# Tuning a nanobody against a Thermincola methyltransferase

The target is a type 11 methyltransferase from Thermincola, possibly a single domain of the full protein. The binding site is mostly helical, with exposed aromatic side chains and several acidic ones.

Target sequence: MTKGKEYFDNIAVSWDEKFKPDVNKIEKILDIAKIPDGSTVLDVGTGTGVLVPFLNEAGCRIDAVDISEKMLEVARAKFPGMANFIAADMQSADLQKKYDVVICHNVYPHFSDKELTLKNIFKHLLTGGRLLIAHSASREEVNSRHQANREVKDDVLPPVTELAGLAERSGYKTIYTEDAEVYVYMGGKE

Starting nanobody, 122 residues: QVQLQESGGGLVQPGGSLTLSCAASGYSIILSIVGWFRQAPGKENEGVAAISVLYGPTTYADSVKGRFTISRDNAKDTVYLRMNSLKPEDTAIYYCASLPRRVRTRRRDLYWGQGTQVTVSS

This is the structural model for those sequences.
């Protein structure tokens, strides 16, 4: 019995194509990260919770932090029970907790003091834990979008090697970099 | 194990209303496309309505536009089909189907519920 399978499959393909660029890049980033099932994860700059459903489906226990209470209100409404949403400025916050993985997705160029933020994140990692800084777009795409928007025109995503240098001076050991269709830095705490 | 369970079917008079529920267990529906399908006696299956749970787009069969509304409650992992202005030709077994996205395997396996009967009769 077909049960309308062809109709449903056509809808799924059409909508998957419509949203595919962002989802495929998020999936690529998560493939690179290889976050173990059951990991405790901090999602920094979660905004309206873009990564939350993906991390939840991957089996992660999620704390999601953003400075904007309004963004978190949206995220809590969209994803009830999927994460612990925390209003804080990660540059200075003490969450009184350590994580297996800390993720900064689509947020790094917006940190006002990148070095201070990276050092504060380092304090929140377990030994053997990892920092993931990622963007679901190329560096050129990110910077072109920022240049077209007055409010963020100065928020530049640097070459990943520059980010890696800063992270290394902040205590991280570089595990992986990619500066291509997606932008990825991964560093560990030894 | 992934399971879908429909409920809310029954007997209703023409012009009446029913709301069907599709409750998911064994996974979160947030990354799914969820659809309602129906099969009337002697007829082929037809898609009735569908929703991309995370992103929100909906679509409806022409025969139900303006009368049926698909919606979701993420906290309950449940999708609803509110059916108003019901007609005898809406009589069918209604099935919920889900096409989840699996982060770790990238598989797009299609899951079906058991169906719930809706009968519109004087």
């Amino acid at each position: 019995m077909t049960k309308g399978k062809e109709y449903f499959d056509n809808i799924a393909v059409s909508w998957d194509e419509k949203f595919k660029p962002d989802v495929n890049k998020i999936e690529k980033i998560l493939d690179i990260a290889k976050i173990p099932d059951g990991s405790t994860v901090l999602d920094v700059g979660t905004g309206t919770g873009v990564l939350v459903p993906f991390l939840n489906e991957a089996g992660c226990r999620i704390d999601a932090v953003d400075i904007s209470e309004k963004m978190l209100e949206v995220a809590r409404a969209k994803f009830p029970g999927m994460a612990n949403f925390i209003a804080a400025d990660m540059q200075s916050a003490d969450l009184q907790k350590k994580y297996d993985v800390v993720i900064c997705h689509n947020v790094y160029p917006h940190f006002s003091d990148k070095e201070l933020t990276l050092k504060n994140i380092f304090k929140h990692l377990l030994t053997g834990g990892r920092l993931l800084i990622a963007h679901s777009a190329s560096r050129e795409e990110v910077n072109s979008r920022h240049q077209a928007n007055r409010e963020v025109k100065d928020d530049v995503l640097p070459p990943v090697t520059e980010l890696a240098g800063l992270a290394e001076r902040s205590g991280y050991k570089t595990i992986y970099t990619e500066d291509a269709e997606v932008y990825v830095y991964m560093g560990g705490k030894e | 194990q992934v399971q879908l369970q429909e409920s809310g079917g029954g007997l209703v008079q023409p012009g009446g209303s029913l709301t069907l529920s599709c409750a998911a267990s064994g996974y979160s529906i947030i990354l799914s496309i969820v659809g309602w399908f129906r099969q009337a006696p002697g007829k082929e299956n037809e898609g009735v309505a569908a929703i991309s749970v995370l992103y929100g787009p909906t679509t409806y069969a022409d025969s139900v536009k303006g009368r049926f509304t698909i919606s979701r409650d993420n906290a309950k992992d449940t999708v609803y089909l509110r059916m108003n202005s019901l007609k005898p030709e809406d009589t069918a077994i209604y099935y919920c189907a889900s096409l989840p996205r699996r982060v770790r395997t990238r598989r797009r396996d299609l899951y079906w519920g058991q169906g719930t009967q809706v009968t519109v009769s004087s």

Nothing here was measured in a lab: both the structures and the outcomes are computer predictions. Numbering runs sequentially along each chain, without an antibody numbering scheme. All substitutions are in the binder, and each variant is compared with the template, the best design so far.

## I33D/R104K

What happens when an isoleucine becomes acidic and an arginine becomes lysine?

Prediction: The variant ranks far worse, with no reliable pose. In the template, CDR1's I33 rests against target F8, A12 and W15, while CDR3's R104 hydrogen-bonds to the backbone of target I35 and A58. Burying aspartate among nonpolar groups is probably costly, though lysine's more limited hydrogen bonding could also contribute.

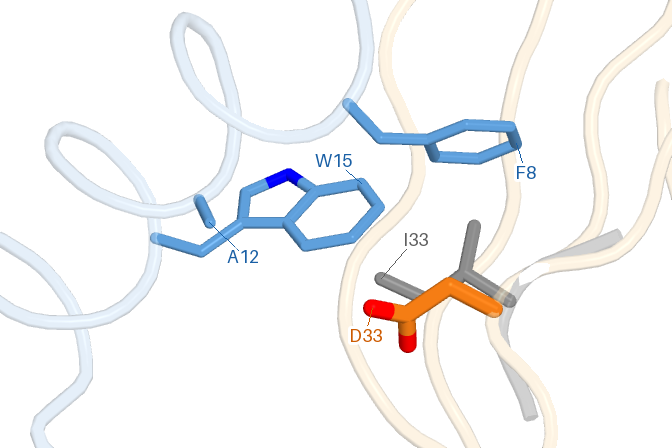
Close-up of I33D with target F8, A12 and W15, showing the old side chain in gray, the new one in orange and target residues in blue. In every panel, a dashed line is a polar contact in that particular model; the text follows the consensus of the predictions, so the two can differ.

## S52N/Y55Q

How do two amides fare in CDR2?

Prediction: They are expected to boost binding, and this variant becomes the template. N52 lies against target W15, as serine did. Y55 packed against target F19 and V23, whereas Q55 only grazes F19 and K20. Nearby, binder L54 gains contact with target F54, and binder R101 with target E27. Removing the bulky ring may let the loops settle differently, but neither substitution is isolated.

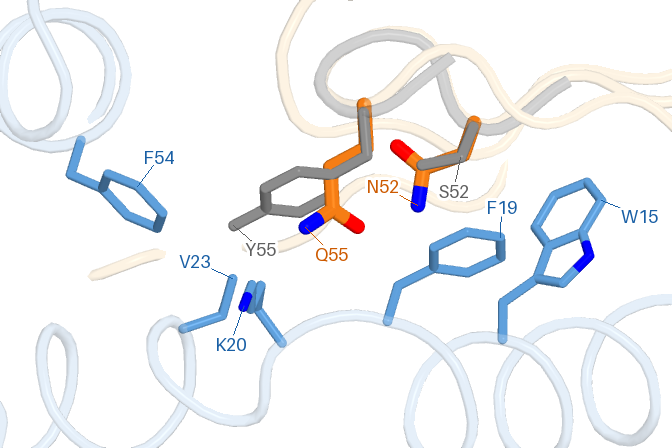
Close-up of Y55Q and S52N with target W15, F19, K20, V23 and F54.

## S28I/L31Y

Can CDR1 take larger side chains?

Prediction: The pair is predicted to diminish binding sharply, and no dependable pose emerges. S28 only brushed target N56 and M82, but L31 sat against target P53, F54 and E57. Tyrosine may be too large there, or isoleucine may disturb the loop.

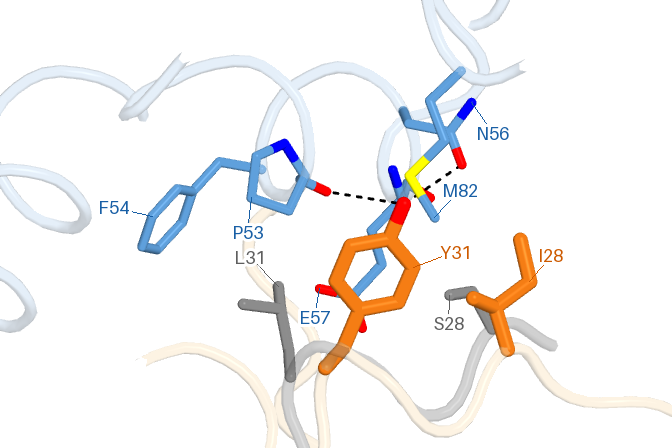
Close-up of L31Y and S28I with target P53, F54, N56, E57 and M82.

## L31T/I33F

What about shrinking one CDR1 residue and enlarging another?

Prediction: This ranks much worse, and the binder cannot be placed with confidence. Threonine offers less nonpolar surface to target P53 and F54 than leucine did, while phenylalanine may crowd target A12 and W15, where I33 sat. Either could be responsible.

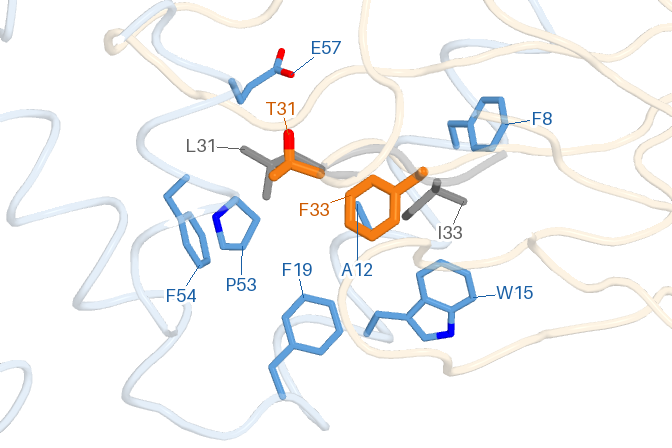
Close-up of I33F and L31T with target F8, A12, W15, F19, P53, F54 and E57.

## S28Y/R102T

What follows from adding a ring to CDR1 and removing a charge from CDR3?

Prediction: Modelled binding falls steeply, leaving the pose uncertain. Threonine cannot replace R102's salt bridge to target E57. That is a plausible cause, although tyrosine also adds considerable bulk where S28 merely skimmed the target.

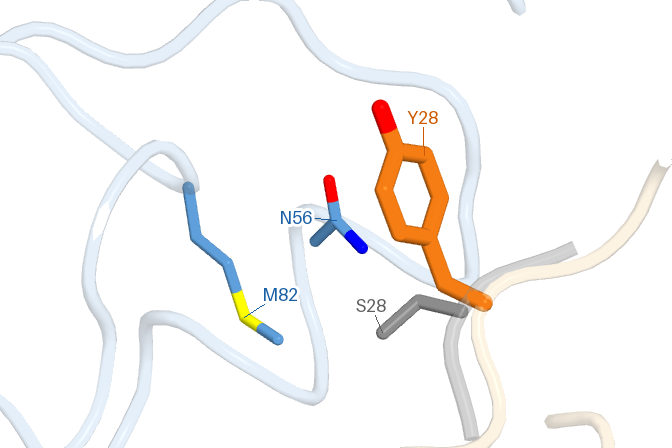
Close-up of S28Y with target N56 and M82.

## L54Y/P100H

How does the interface respond to aromatic rings in CDR2 and CDR3?

Prediction: The variant ranks better and takes over as the template. Binder Y54 keeps leucine's contacts with target P53, F54 and F79, extends to P21 and V23, and hydrogen-bonds to the V50 backbone. Neighboring Q55 now bonds to the backbone of target F19 and P21.

H100 just reaches target E57, where proline had no consistent contact. Tyrosine looks like the main contributor, since its ring covers a nonpolar patch and its hydroxyl can bond to backbone, but the substitutions arrive together.

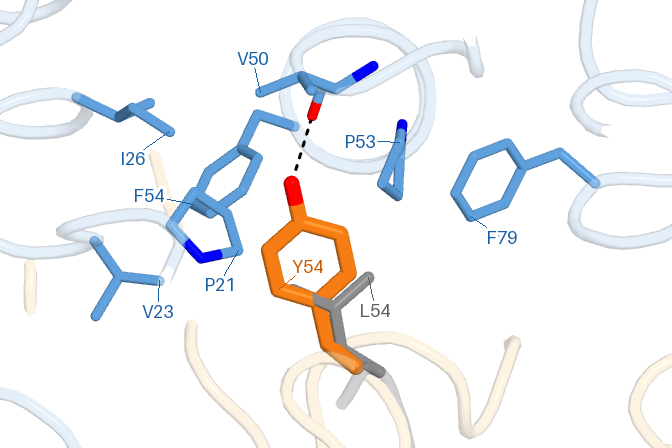
Close-up of L54Y with target P21, V23, I26, V50, P53, F54 and F79.

## P57M/R101V

Can nonpolar side chains replace a proline and an arginine?

Prediction: The design ranks far worse. R101 formed salt bridges with target D16 and E27, which valine cannot do. In CDR2, M57 keeps proline's contact with target F19 but loses W15, and binder Y54 slips off target P21 and F79. Lost charge pairing and a looser CDR2 may both matter.

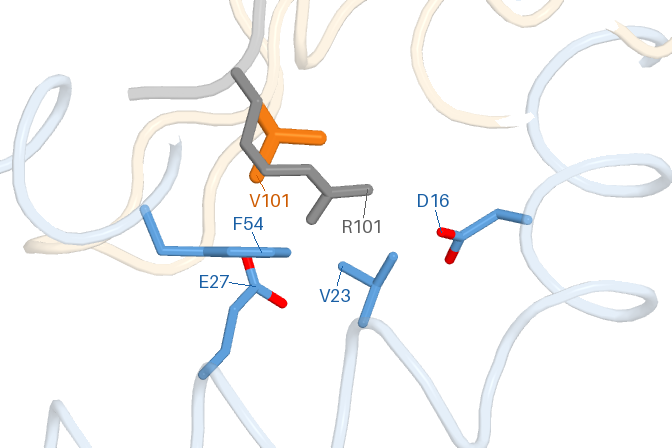
Close-up of R101V with target D16, V23, E27 and F54.

## S28V/V103N

What if CDR1 gains a valine and CDR3 gives one up?

Prediction: A large drop in binding is expected, with no trustworthy pose. V103 nestled against target F54, E57 and A58, and its backbone bonded to E57. Polar asparagine probably suits that spot poorly. However, this is another hydrophobic replacement for S28 that accompanies an uncertain pose, so the serine may matter despite hardly meeting the target.

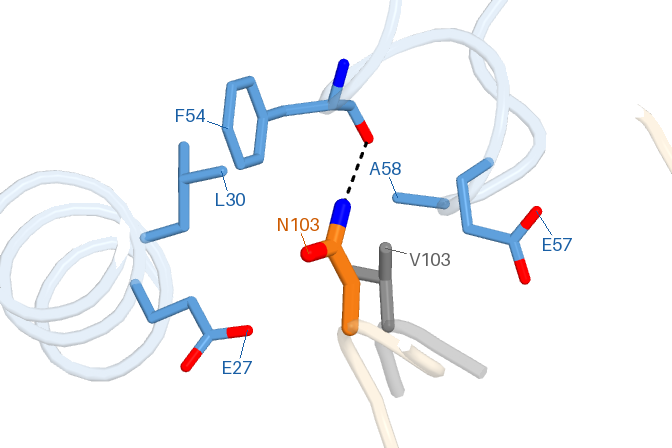
Close-up of V103N with target E27, L30, F54, E57 and A58.

## R102N/R108N

Can neutral amides stand in for two CDR3 arginines?

Prediction: They are predicted to diminish binding greatly. R102's salt bridge to target E57 gives way to a faint contact, and N108 leans on target W15 instead of pairing with D16. Binder Y54 also loses its bond to target V50. These acidic sites appear to favor positively charged partners.

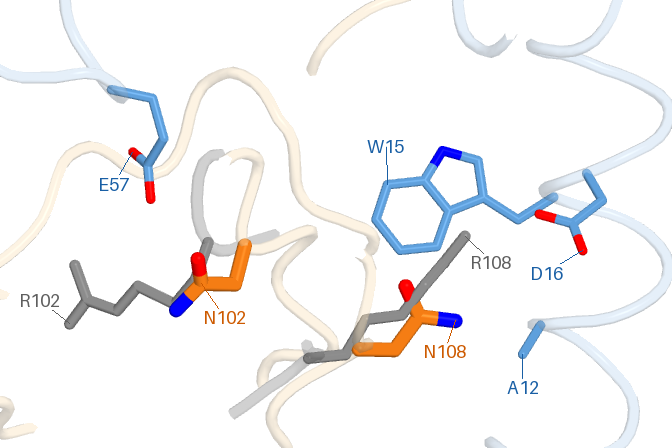
Close-up of R108N and R102N with target A12, W15, D16 and E57.

## L31V/N52V

How does valine do in both CDR1 and CDR2?

Prediction: This variant ranks well below the template and has no convincing pose. Valine may be too short to reach target P53, F54 and E57 as L31 did. At position 52, it puts a branched, nonpolar group where asparagine met target W15. The effects cannot be separated.

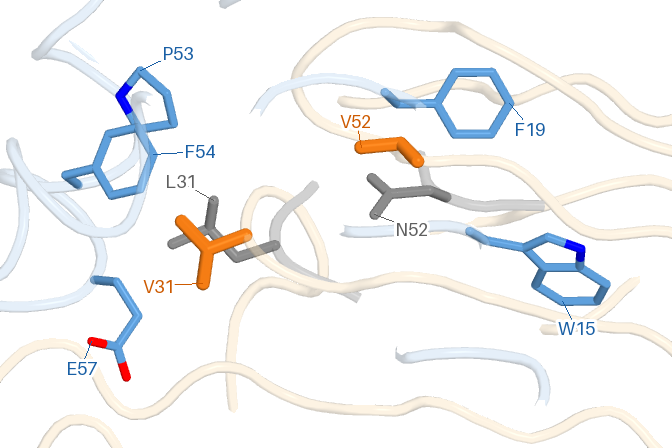
Close-up of L31V and N52V with target W15, F19, P53, F54 and E57.

## L31M/N52I

What about longer nonpolar residues at those positions?

Prediction: The pair ranks worse. M31 retains leucine's partners, and I52 touches target I11 as well as W15. Yet binder Y54 loses target V23, Q55 loses its bond to target F19, and T59 leaves target W15. The added contact seems to come at the expense of CDR2's overall fit.

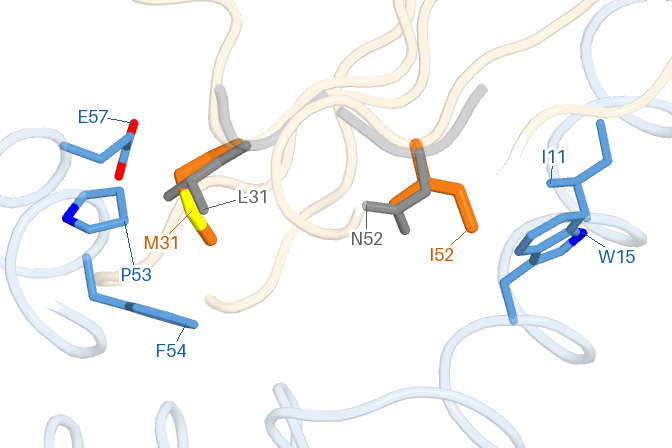
Close-up of L31M and N52I with target I11, W15, P53, F54 and E57.

## I30L/G35S

Do two modest CDR1 changes register?

Prediction: They are expected to diminish binding. L30 meets target P53, F79 and M82 just as isoleucine did, and S35 sits more firmly against target F8 than glycine. Binder Y54 loses target F79, but otherwise the contacts do little to explain the decline.

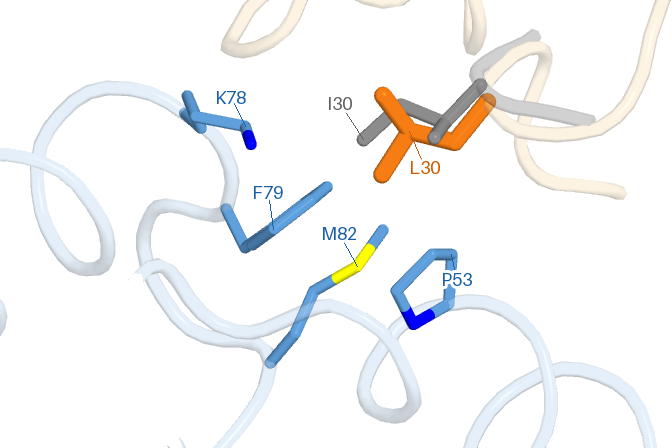
Close-up of I30L with target P53, K78, F79 and M82.

## L31M/R108H

What happens when methionine at 31 is paired with histidine in CDR3?

Prediction: The result ranks far worse. M31 again preserves leucine's contacts, but H108 has no lasting contact in place of the salt bridge to target D16. Binder Y54 and Q55 also lose their bonds to target V50 and P21, respectively. The shorter, mostly neutral histidine is a likely cause, though methionine may share responsibility.

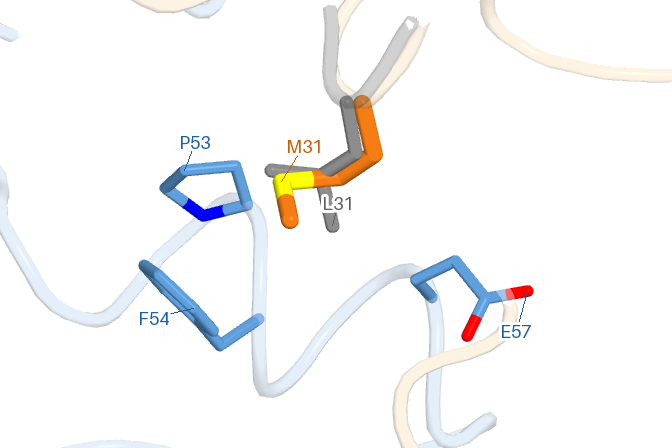
Close-up of L31M with target P53, F54 and E57.

## Y54A/R108E

What comes of trimming the CDR2 tyrosine and reversing a CDR3 charge?

Prediction: Computed binding drops heavily. A54 touches only target P53, giving up tyrosine's broad packing and its hydrogen bond. E108 pairs with target K5 instead of D16, but also lies near the like-charged target D9. Binder R101 loses D16 too, so the new salt bridge apparently cannot offset the losses.

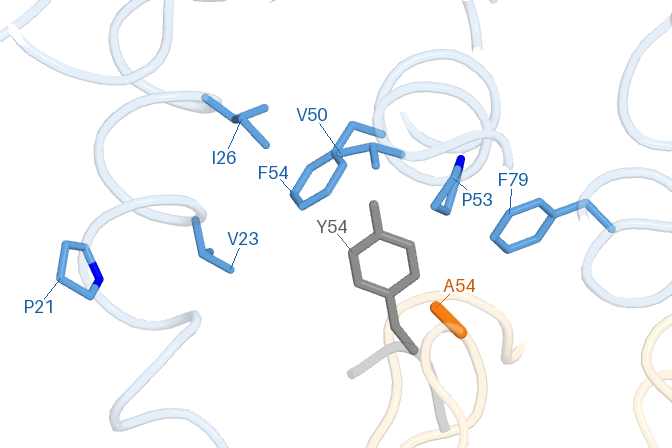
Close-up of Y54A with target P21, V23, I26, V50, P53, F54 and F79.

## H100Y/V103I

Is there room for somewhat larger residues in CDR3?

Prediction: The variant ranks worse. Y100 packs against and hydrogen-bonds to target E57, which histidine only grazed. I103 keeps the backbone bond to E57 but loses valine's contact with target A58, and binder R104 leaves target D37. The extra bulk may nudge the loop out of position.

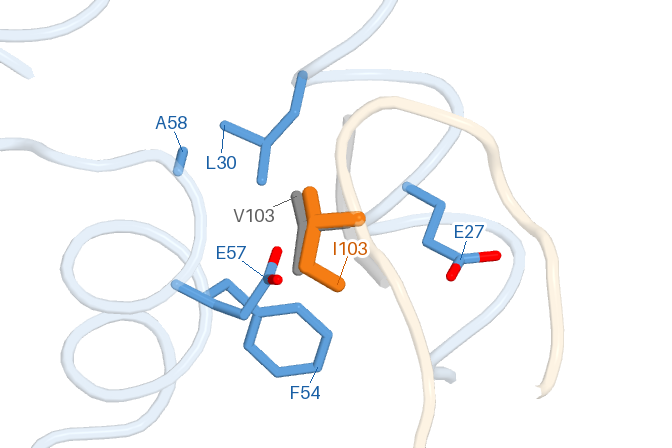
Close-up of V103I with target E27, L30, F54, E57 and A58.

## Y54L/Q55Y

What if positions 54 and 55 return to their starting residues?

Prediction: The reversal is predicted to diminish binding. L54 still meets target F54 and F79 but lacks tyrosine's reach and its bond to V50. Y55 lies along target F19, K20 and P21 without glutamine's hydrogen bonds. Since N52 and H100 remain, this supports the value of Y54 and Q55 as a pair.

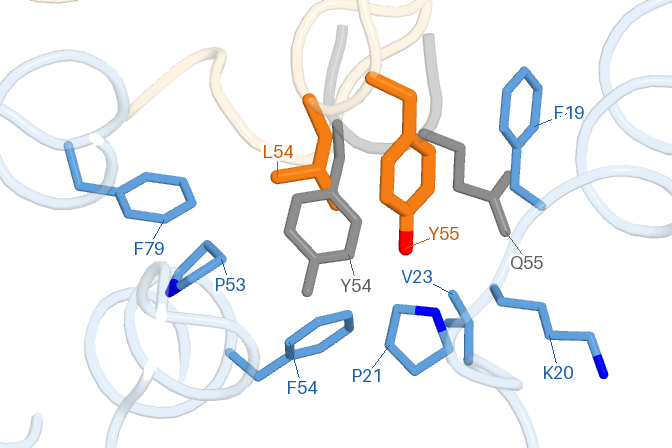
Close-up of Y54L and Q55Y with target F19, K20, P21, V23, P53, F54 and F79.

## The final design

The best design carries S52N/L54Y/Y55Q/P100H. It ranks far better than the start, and its interface is predicted with confidence.

Final sequence: QVQLQESGGGLVQPGGSLTLSCAASGYSIILSIVGWFRQAPGKENEGVAAINVYQGPTTYADSVKGRFTISRDNAKDTVYLRMNSLKPEDTAIYYCASLHRRVRTRRRDLYWGQGTQVTVSS

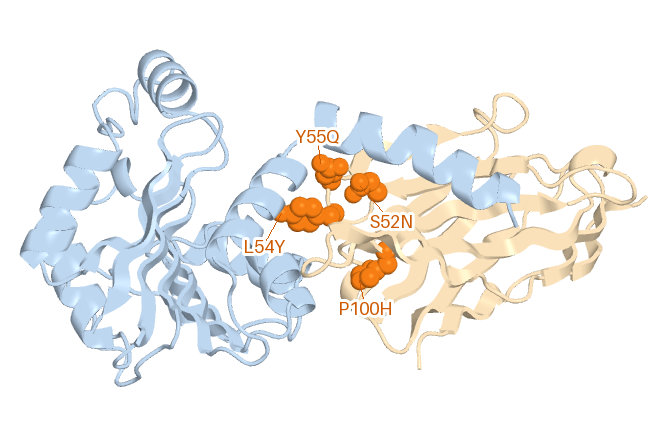
The whole final complex, with the target in pale blue, the binder in pale orange and side chains that differ from the start as orange spheres.

## What this target wants from a binder

Because substitutions came in pairs, single-position preferences are inferences. In CDR2, the predictions favor tyrosine at 54, covering target P21, V23, P53, F54 and F79 while bonding to the V50 backbone. They pair it with glutamine at 55 for backbone hydrogen bonds, and with asparagine at 52 and proline at 57 against target W15.

On the nonpolar patches, they favor closely fitting aliphatic residues: binder I30 and L31 around target P53, I33 against target F8, A12 and W15, and V103 by target F54 and A58. Binder F37, L99 and L110 also cover target F8, though they are never varied.

For the target's acidic residues, the predictions favor CDR3 arginines: R101 for D16 and E27, R102 for E57 and R108 for D16. The unvaried R106 pairs with target E27 and D31, while R104 bonds to the target's backbone.

They argue against removing these charges, making the aliphatic positions polar or bulkier, and putting hydrophobic residues at binder positions 28 or 52. An added contact is best avoided when it costs the packing and hydrogen bonds around it.